# An antibody Fv against a PepSY domain-containing protein

The target is a PepSY domain-containing protein from Methylophaga, possibly a single domain of it. The site spans several β-strands and part of a neighboring helix.

Target sequence: MILFMPSLVVARELPDDIEQGTSVNNISLPLTEITAAELAHVETGGRVLSVHFEYFEEEPIFRVKVLHDNGMVKTYRIHRDNGQRM

Starting Fv: VH: QVQLVQSGAEVKKPGASVKVSCKASGYTSSYNPMNWVRQAPGQGLEWMGWILPYNGNTNYAQKVQGRVTMTADTSTSTAYMDLRSLRSDDTAVYYCARILGYYYGGKYTYTTVWGQGTTVTVSS VL: DIVMTQTPLSLSVTPGQPASISCKSSQSLVDDQGFTDLYWYLQKPGQPPQLLIYEADNRASGVPDRFSGSGSGTDFTLKISRVEAEDVGIYYCMQSSYLPFTFGQGTKVEIK

Here is the predicted structure of the unmutated complex.
């Protein structure tokens, strides 16, 4: 596994009309653990604390825990195939 | 399977410092912080802080803020907790732990892992 | 800081009988995605804590099905359907919704 080192990349929002099987914020689809973490960091600005794959309501998602600057830990579901938060 | 192995017991005088090591073996995600938790004799668990190994960022509990430094050496998979200006009420078992859980084994499992604990005794 | 309050603090159980432990948080642990960052740990005598339940009601890997967690918001319960001798130890609830992470005071479970 590659050690994830979040870069000082400029944060970007996901495009409104994400096409399945292409890319989002210059991150290729479908997502992997590494690219799901990168997308979560870009979208939230927070520090990624964990990533794992699961099925939620029969959809392939990554569950990502993110530490925000206010000390809150929030969990996000990010769809593997289109990068949308559910 | 991931294991966390800590350095041995320490006896210290008030005013001294202690540095506890925690070596991870097996696969671990660098996204999962290394937490330090202590337990004074006969008392409950107290979270002291954590370090994110992938970038070195830390967060410390207020009670130990200013006296603790947590570091990680990713080349040796070892985390360290350095507690300075020791007082008698720092006498405790100190644990390193992956509290937030991580993915282990092929298809399914969510678990955490704790080191065996390091007893630090502060007495004159 | 979120205060976690366990009751009872001590519990003496006849082998084979059920046990129930309550944990109350000073504020809601449910995030806006519906996750509840409430954990249950068992610390057996002379051992580090080990995870029993994650996210309020999910058993961790290798945990027997006699253990179950329930609850939401601020009120949580750990149940042991039939207490066995190996279940002796101190049970802690923990929240990880906000830093600092905080534990309940612990519930000591003994066999009588």
């Amino acid at each position: 596994m590659i050690l994830f080192m979040p870069s000082l990349v400029v944060a970007r929002e996901l495009p409104d009309d994400i096409e399945q099987g292409t890319s989002v914020n210059n991150i290729s689809l479908p997502l992997t653990e590494i690219t799901a973490a990168e997308l979560a960091h870009v979208e939230t600005g927070g520090r990624v604390l964990s990533v794992h794959f699961e099925y939620f309501e029969e959809e392939p998602i990554f569950r990502v825990k993110v530490l925000h600057d206010n000390g809150m830990v929030k969990t996000y579901r990010i769809h593997r195939d289109n990068g949308q938060r559910m | 399977q991931v294991q966390l192995v800590q350095s041995g017991a320490e006896v210290k005088k008030p005013g001294a410092s202690v540095k506890v090591s925690c070596k991870a073996s097996g696969y671990t995600s660098s996204y999962n912080p290394m937490n330090w938790v202590r337990q004074a004799p006969g008392q409950g668990l107290e979270w002291m802080g954590w370090i994110l190994p992938y970038n070195g960022n830390t967060n410390y509990a207020q009670k130990v803020q200013g006296r603790v430094t947590m570091t990680a050496d990713t080349s040796t998979s070892t985390a360290y907790m350095d507690l300075r200006s020791l007082r008698s009420d720092d006498t405790a078992v100190y644990y390193c732990a992956r509290i937030l859980g991580y993915y282990y084994g092929g298809k399914y499992t969510y678990t955490t892992v704790w080191g065996q604990g390091t007893t630090v005794t502060v007495s004159s | 800081d979120i205060v976690m309050t366990q009751t009872p603090l001590s519990l003496s159980v006849t082998p084979g009988q059920p046990a129930s432990i309550s944990c109350k948080s000073s504020q809601s642990l449910v995030d806006d995605q519906g996750f509840t960052d409430l954990y249950w740990y068992l610390q057996k005598p002379g051992q580090p804590p080990q995870l029993l339940i994650y996210e309020a009601d999910n058993r961790a890997s290798g945990v027997p099905d006699r253990f179950s967690g329930s609850g939401s918001g601020t009120d949580f319960t750990l149940k042991i359907s039939r207490v066995e001798a190996e279940d002796v130890g101190i049970y802690y609830c923990m929240q990880s919704s906000y830093l600092p992470f905080t534990f309940g005071q612990g519930t000591k479970v003994e066999i009588k």

Numbering runs sequentially along each chain. All structures and binding effects here are computed rather than measured, and may be mistaken. Each variant is compared with the baseline, the best design up to that point. Residues marked heavy or light belong to the binder, and all others to the target.

## Light-chain loops on the strand face

I'm tempted to drop light F35D/L99F from the panel. Would that mean missing a better binder? No, binding is predicted to decline. In the baseline, light Phe35 lies against Arg63, Thr75 and Arg77, while light Leu99 touches Leu67 and forms a backbone hydrogen bond with Gly71. The variant cannot be placed reliably on the target. Losing the first side chain's ring or enlarging the second could be responsible.

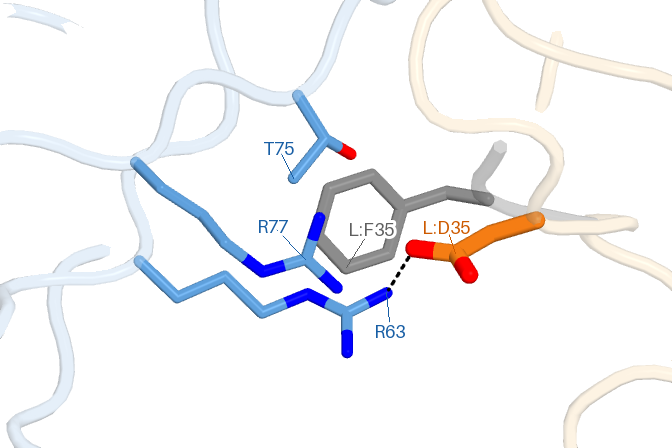
Light F35D beside target Arg63, Thr75 and Arg77, with the old side chain gray, the new one orange and target residues blue. Only one of the repeated predictions is pictured each time, with dashes for its possible hydrogen bonds; the text follows the consensus of the predictions, so the two can differ.

True or false: heavy T58D with light F35M would cost some binding. True, according to the prediction. Heavy Thr58 only grazes Arg47, and methionine keeps light position 35 hydrophobic but gives up the flat face that suits arginine. Again no trustworthy pose emerges, and neither mutation can be blamed alone.

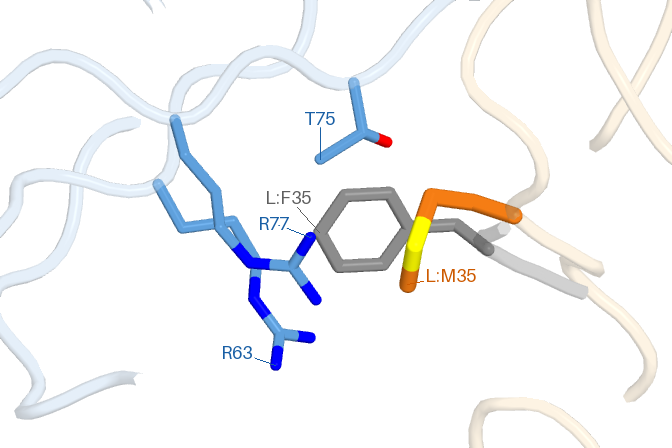
Light F35M, laid onto the earlier design's pose, with target Arg63, Thr75 and Arg77.

## Heavy-chain loops along the strands and helix

Suppose someone swaps in heavy I99E/Y104D. Would that be an upgrade? Yes, a predicted upgrade, and it becomes the baseline. Heavy Ile99 has no lasting contact, whereas glutamate hydrogen-bonds to His52 and takes over the Lys65 salt bridge from light Asp37. Heavy Tyr103 shifts from His52 to Tyr55, and heavy Tyr31 gains a backbone hydrogen bond with Val51. Heavy position 104 makes no steady contact either way, so the glutamate is the likelier contributor, though it is not tested alone.

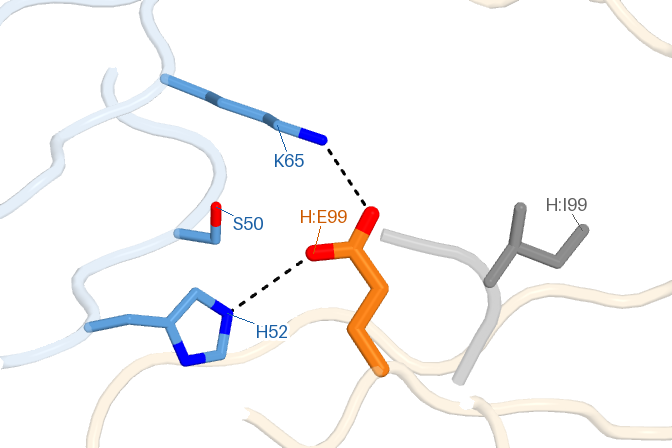
Heavy I99E with target Ser50, His52 and Lys65, the old binder laid onto the new pose.

Would heavy Y31D with light Y39D bind any differently from the baseline? Yes, far more weakly in the prediction. Heavy Tyr31 nestles among Ile34, Ala37, Val48 and Val51, and light Tyr39 hydrogen-bonds to Lys65. With both replaced, no dependable pose is found. A small, charged aspartate seems ill suited to the hydrophobic patch, but the two effects are not separated.

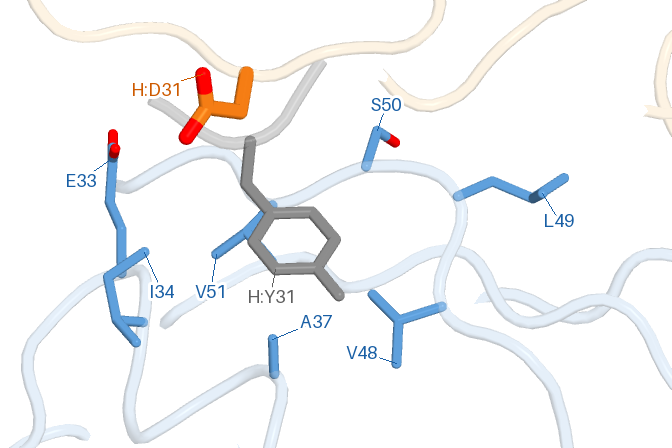
Heavy Y31D, laid onto the earlier design's pose, with target Glu33, Ile34, Ala37 and Val48 through Val51.

Would leaving heavy Y108N off the panel mean missing a better binder? Yes, it is predicted to bind far better, and it is the new baseline. Asparagine keeps the tyrosine's contact with Glu54 and adds a hydrogen bond to the Tyr55 backbone. Elsewhere, heavy Tyr31 and heavy Tyr54 gain hydrogen bonds to the backbones of Ser50 and Val48, respectively. The short amide probably satisfies an exposed strand edge and lets the other loops settle.

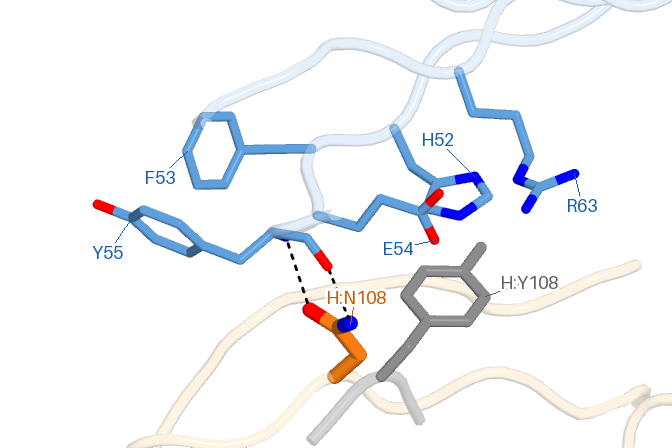
Heavy Y108N with target His52, Phe53, Glu54, Tyr55 and Arg63.

## The Leu49 side and the light-chain side

True or false: heavy L52F with light D32S would weaken binding. True, the model predicts a loss. Phenylalanine rests on Leu49 just as leucine does, but light Ser32 offers Lys74 only a hydrogen bond where aspartate offers packing and a salt bridge. The lost charge pair is the more plausible cause, although the ring may contribute.

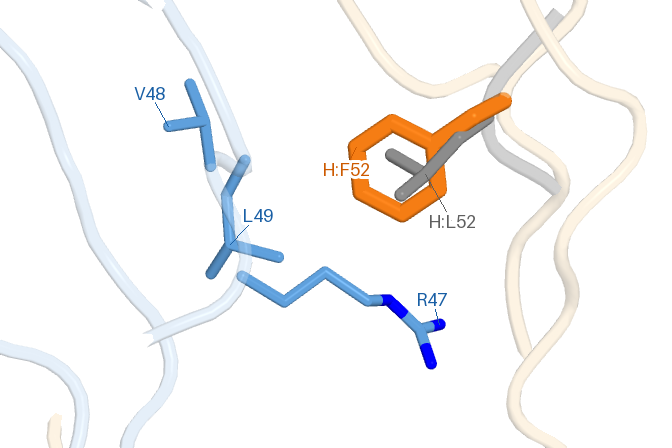
Heavy L52F with target Arg47, Val48 and Leu49, the old binder laid onto the new pose.

Suppose light F35W/L99I goes in. Is that an upgrade? No, the prediction is more of a wash, so the baseline stands. Tryptophan keeps the contacts with Thr75 and Arg77, reaches Arg63 and hydrogen-bonds to the Thr75 backbone. Isoleucine preserves the Leu67 contact and the backbone bond with Gly71. Both retain the original chemistry, which may explain the tolerance, but the added contacts bring no clear benefit.

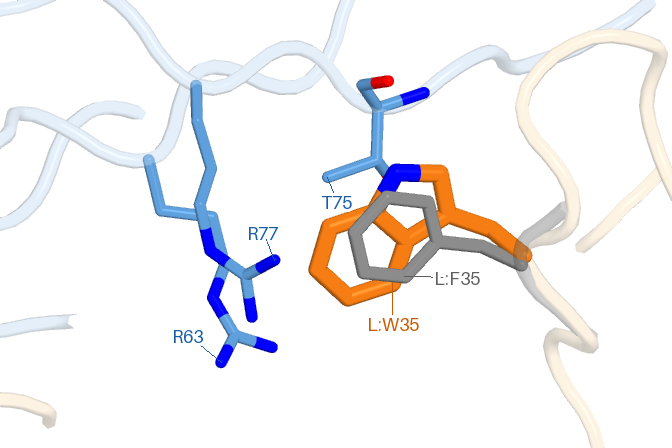
Light F35W with target Arg63, Thr75 and Arg77, the old binder laid onto the new pose.

Would heavy L52D change how well the Fv binds? No, predicted binding is essentially the same. Aspartate gives up Leu49 and merely brushes Val48. The hydrogen bonds to the Ser50 and Val48 backbones disappear, while heavy Ser29 gains one with Glu33. The leucine's packing appears dispensable, and the baseline is kept.

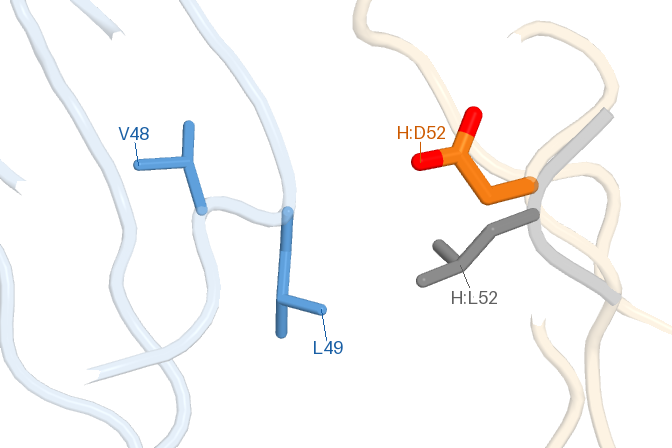
Heavy L52D with target Val48 and Leu49.

## Around His52 and the basic residues

I'm inclined to skip heavy G101L with light Y39N. Would I miss a better binder? No, it is expected to bind about the same. Leucine leans on His52, which glycine scarcely reaches, but heavy Tyr110 loses its contact there. Light Asn39 drops the hydrogen bond to Lys65, while light Asp37 regains its salt bridge. These exchanges may simply cancel.

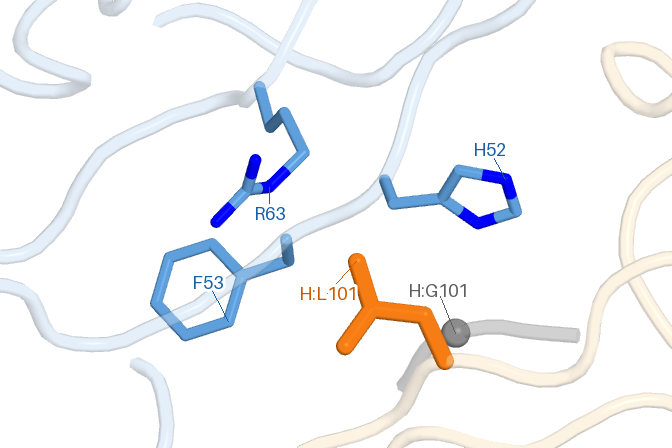
Heavy G101L with target His52, Phe53 and Arg63.

True or false: heavy N32K/Y103F would sacrifice some binding. False, predicted binding is retained, though not improved. The asparagine only skims Leu49 and Ser50, whereas lysine forms a salt bridge with Glu33, hydrogen-bonds to the Val51 backbone and touches His52. Lost contacts with Val48, Leu49 and Ser50 elsewhere may offset this. Heavy Phe103 still meets Phe53 and Tyr55, suggesting that the hydroxyl is unnecessary.

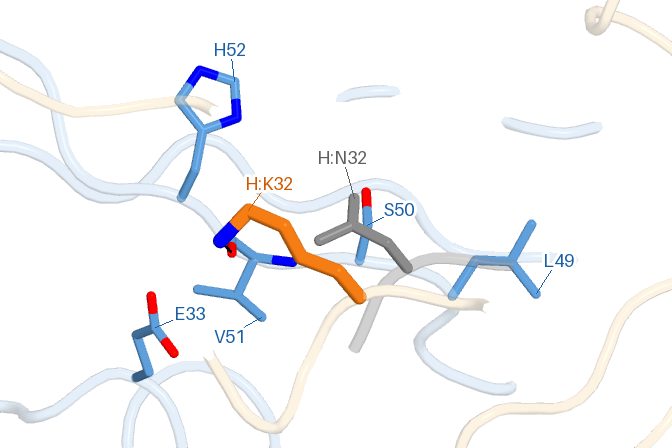
Heavy N32K with target Glu33, Leu49, Ser50, Val51 and His52.

Suppose someone tries light F35E. Would that be an upgrade? No, it is a predicted downgrade. Glutamate forms a salt bridge with Arg77 but surrenders the ring's packing against Thr75 and Arg77. An exposed ion pair apparently repays less than a broad aromatic face. That also fits the weaker predictions for the aspartate and methionine variants, and the tolerance of tryptophan.

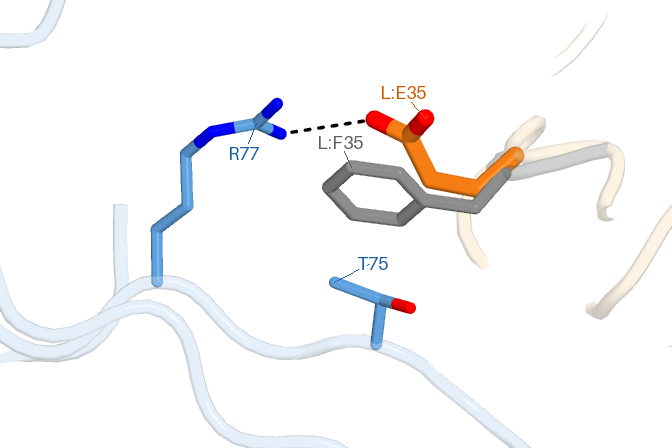
Light F35E with target Thr75 and Arg77, the old binder laid onto the new pose.

Would heavy N57D with light D37L bind any differently? Yes, more strongly in the model, and both are carried into the baseline. Heavy position 57 stays at the fringe of Arg47, where a negative charge might help. Light Asp37 is only loosely in touch with Lys65, Val73 and Thr75, whereas leucine fits against Lys65 and Val73. Light Gln33 also gains contact with Thr75. With heavy Glu99 already pairing with Lys65, a hydrophobic neighbor may serve better than another acid, though neither mutation is isolated.

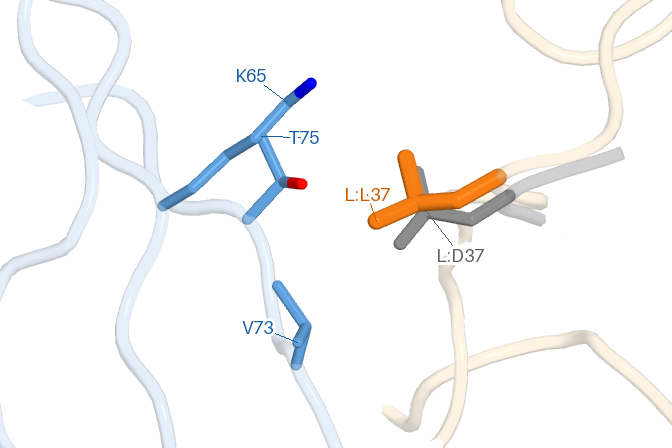
Light D37L with target Lys65, Val73 and Thr75.

## Heavy CDR1 and CDR3

Would dropping heavy N32S/K107S mean overlooking a better binder? No, computed binding is about the same. Serine, like asparagine, makes only glancing contact near Leu49 and Ser50, and heavy position 107 has no stable partner before or after. Neither seems to bear much load, and the baseline stays.

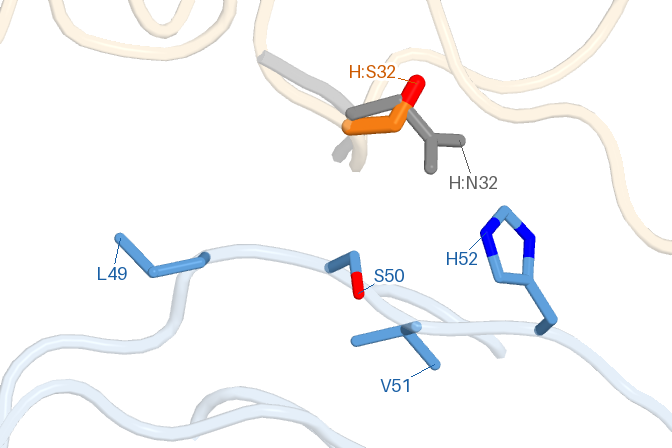
Heavy N32S with target Leu49, Ser50, Val51 and His52.

True or false: heavy T28V/S30R would cost binding. False, predicted binding holds level. Neither original residue steadily engages the target, and valine remains out of contact. Arginine reaches Ile34, but this peripheral touch evidently adds little, so the pair is not adopted.

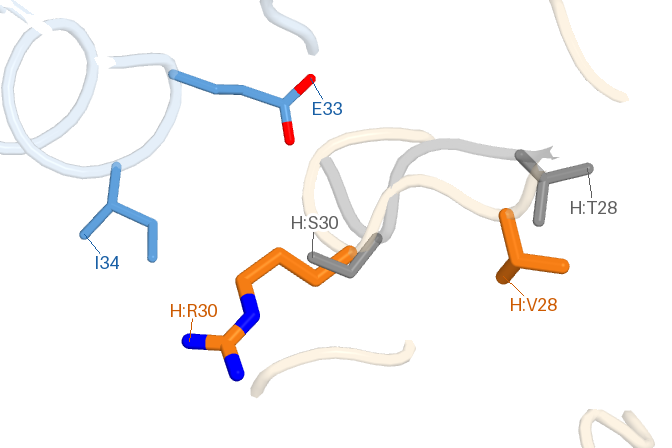
Heavy T28V/S30R with target Glu33 and Ile34.

Suppose heavy N32S/Y110K is swapped in. Is that an upgrade? No, it is predicted to be a wash. Serine again makes only faint contact. Lysine abandons the tyrosine's contact with His52 and sits near the like charges of Arg63 and Lys65, while heavy Glu99 loses a hydrogen bond to Ser50 and moves against His52. The contacts do not explain why this costs so little.

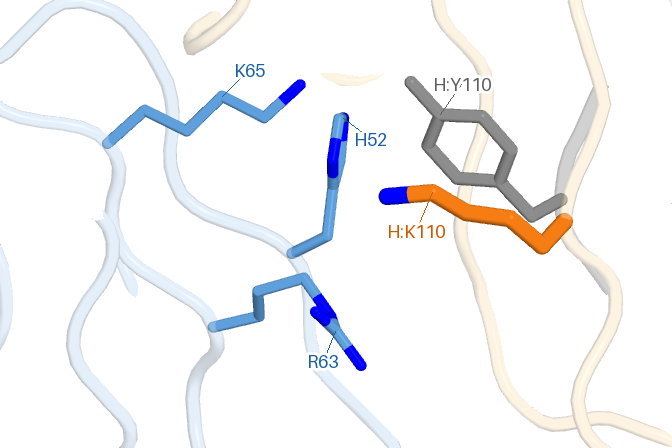
Heavy Y110K with target His52, Arg63 and Lys65.

## The whole interface

The best design carries heavy N57D/I99E/Y104D/Y108N and light D37L. It is predicted to bind far better than the starting Fv, with a confidently modelled interface.

Final Fv: VH: QVQLVQSGAEVKKPGASVKVSCKASGYTSSYNPMNWVRQAPGQGLEWMGWILPYNGDTNYAQKVQGRVTMTADTSTSTAYMDLRSLRSDDTAVYYCARELGYYDGGKNTYTTVWGQGTTVTVSS VL: DIVMTQTPLSLSVTPGQPASISCKSSQSLVDDQGFTLLYWYLQKPGQPPQLLIYEADNRASGVPDRFSGSGSGTDFTLKISRVEAEDVGIYYCMQSSYLPFTFGQGTKVEIK

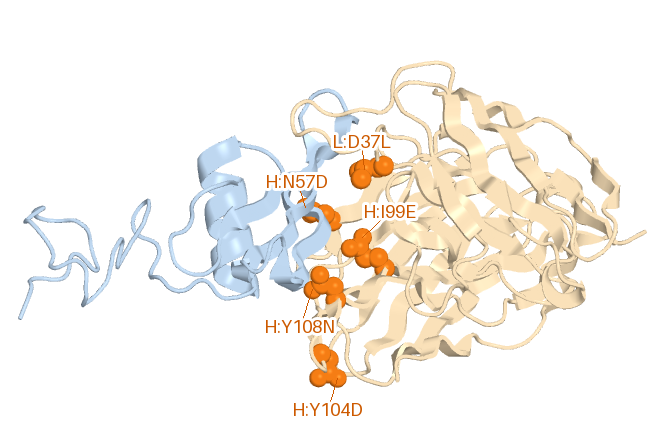
The final complex, with the target pale blue, the binder pale orange and side chains that differ from the start as orange spheres.

The predictions favor a binder that hydrogen-bonds to the target's exposed backbone. The clearest case is the short amide of heavy Asn108 at Tyr55, joined by heavy Tyr31 at Val51 and light Ser97 and Leu99 at Val73 and Gly71. They also favor acids at heavy 99 and light 32, facing Lys65 and Lys74, and an aromatic ring at light 35 over Thr75 and Arg77. Hydrophobic side chains appear to suit heavy 31 by the helix, heavy 103 by Phe53 and Tyr55, light 37 by Val73 and light 99 by Leu67. Most of these preferences rest on paired mutations and remain tentative.

The predictions argue against trading the ring at light 35 for an acid and, less certainly, against doing so at heavy 31 or removing the charge at light 32. Heavy 28, 30, 32, 52, 107 and 110 tolerate the substitutions tried, but extra contacts at the rim are not enough to raise predicted binding.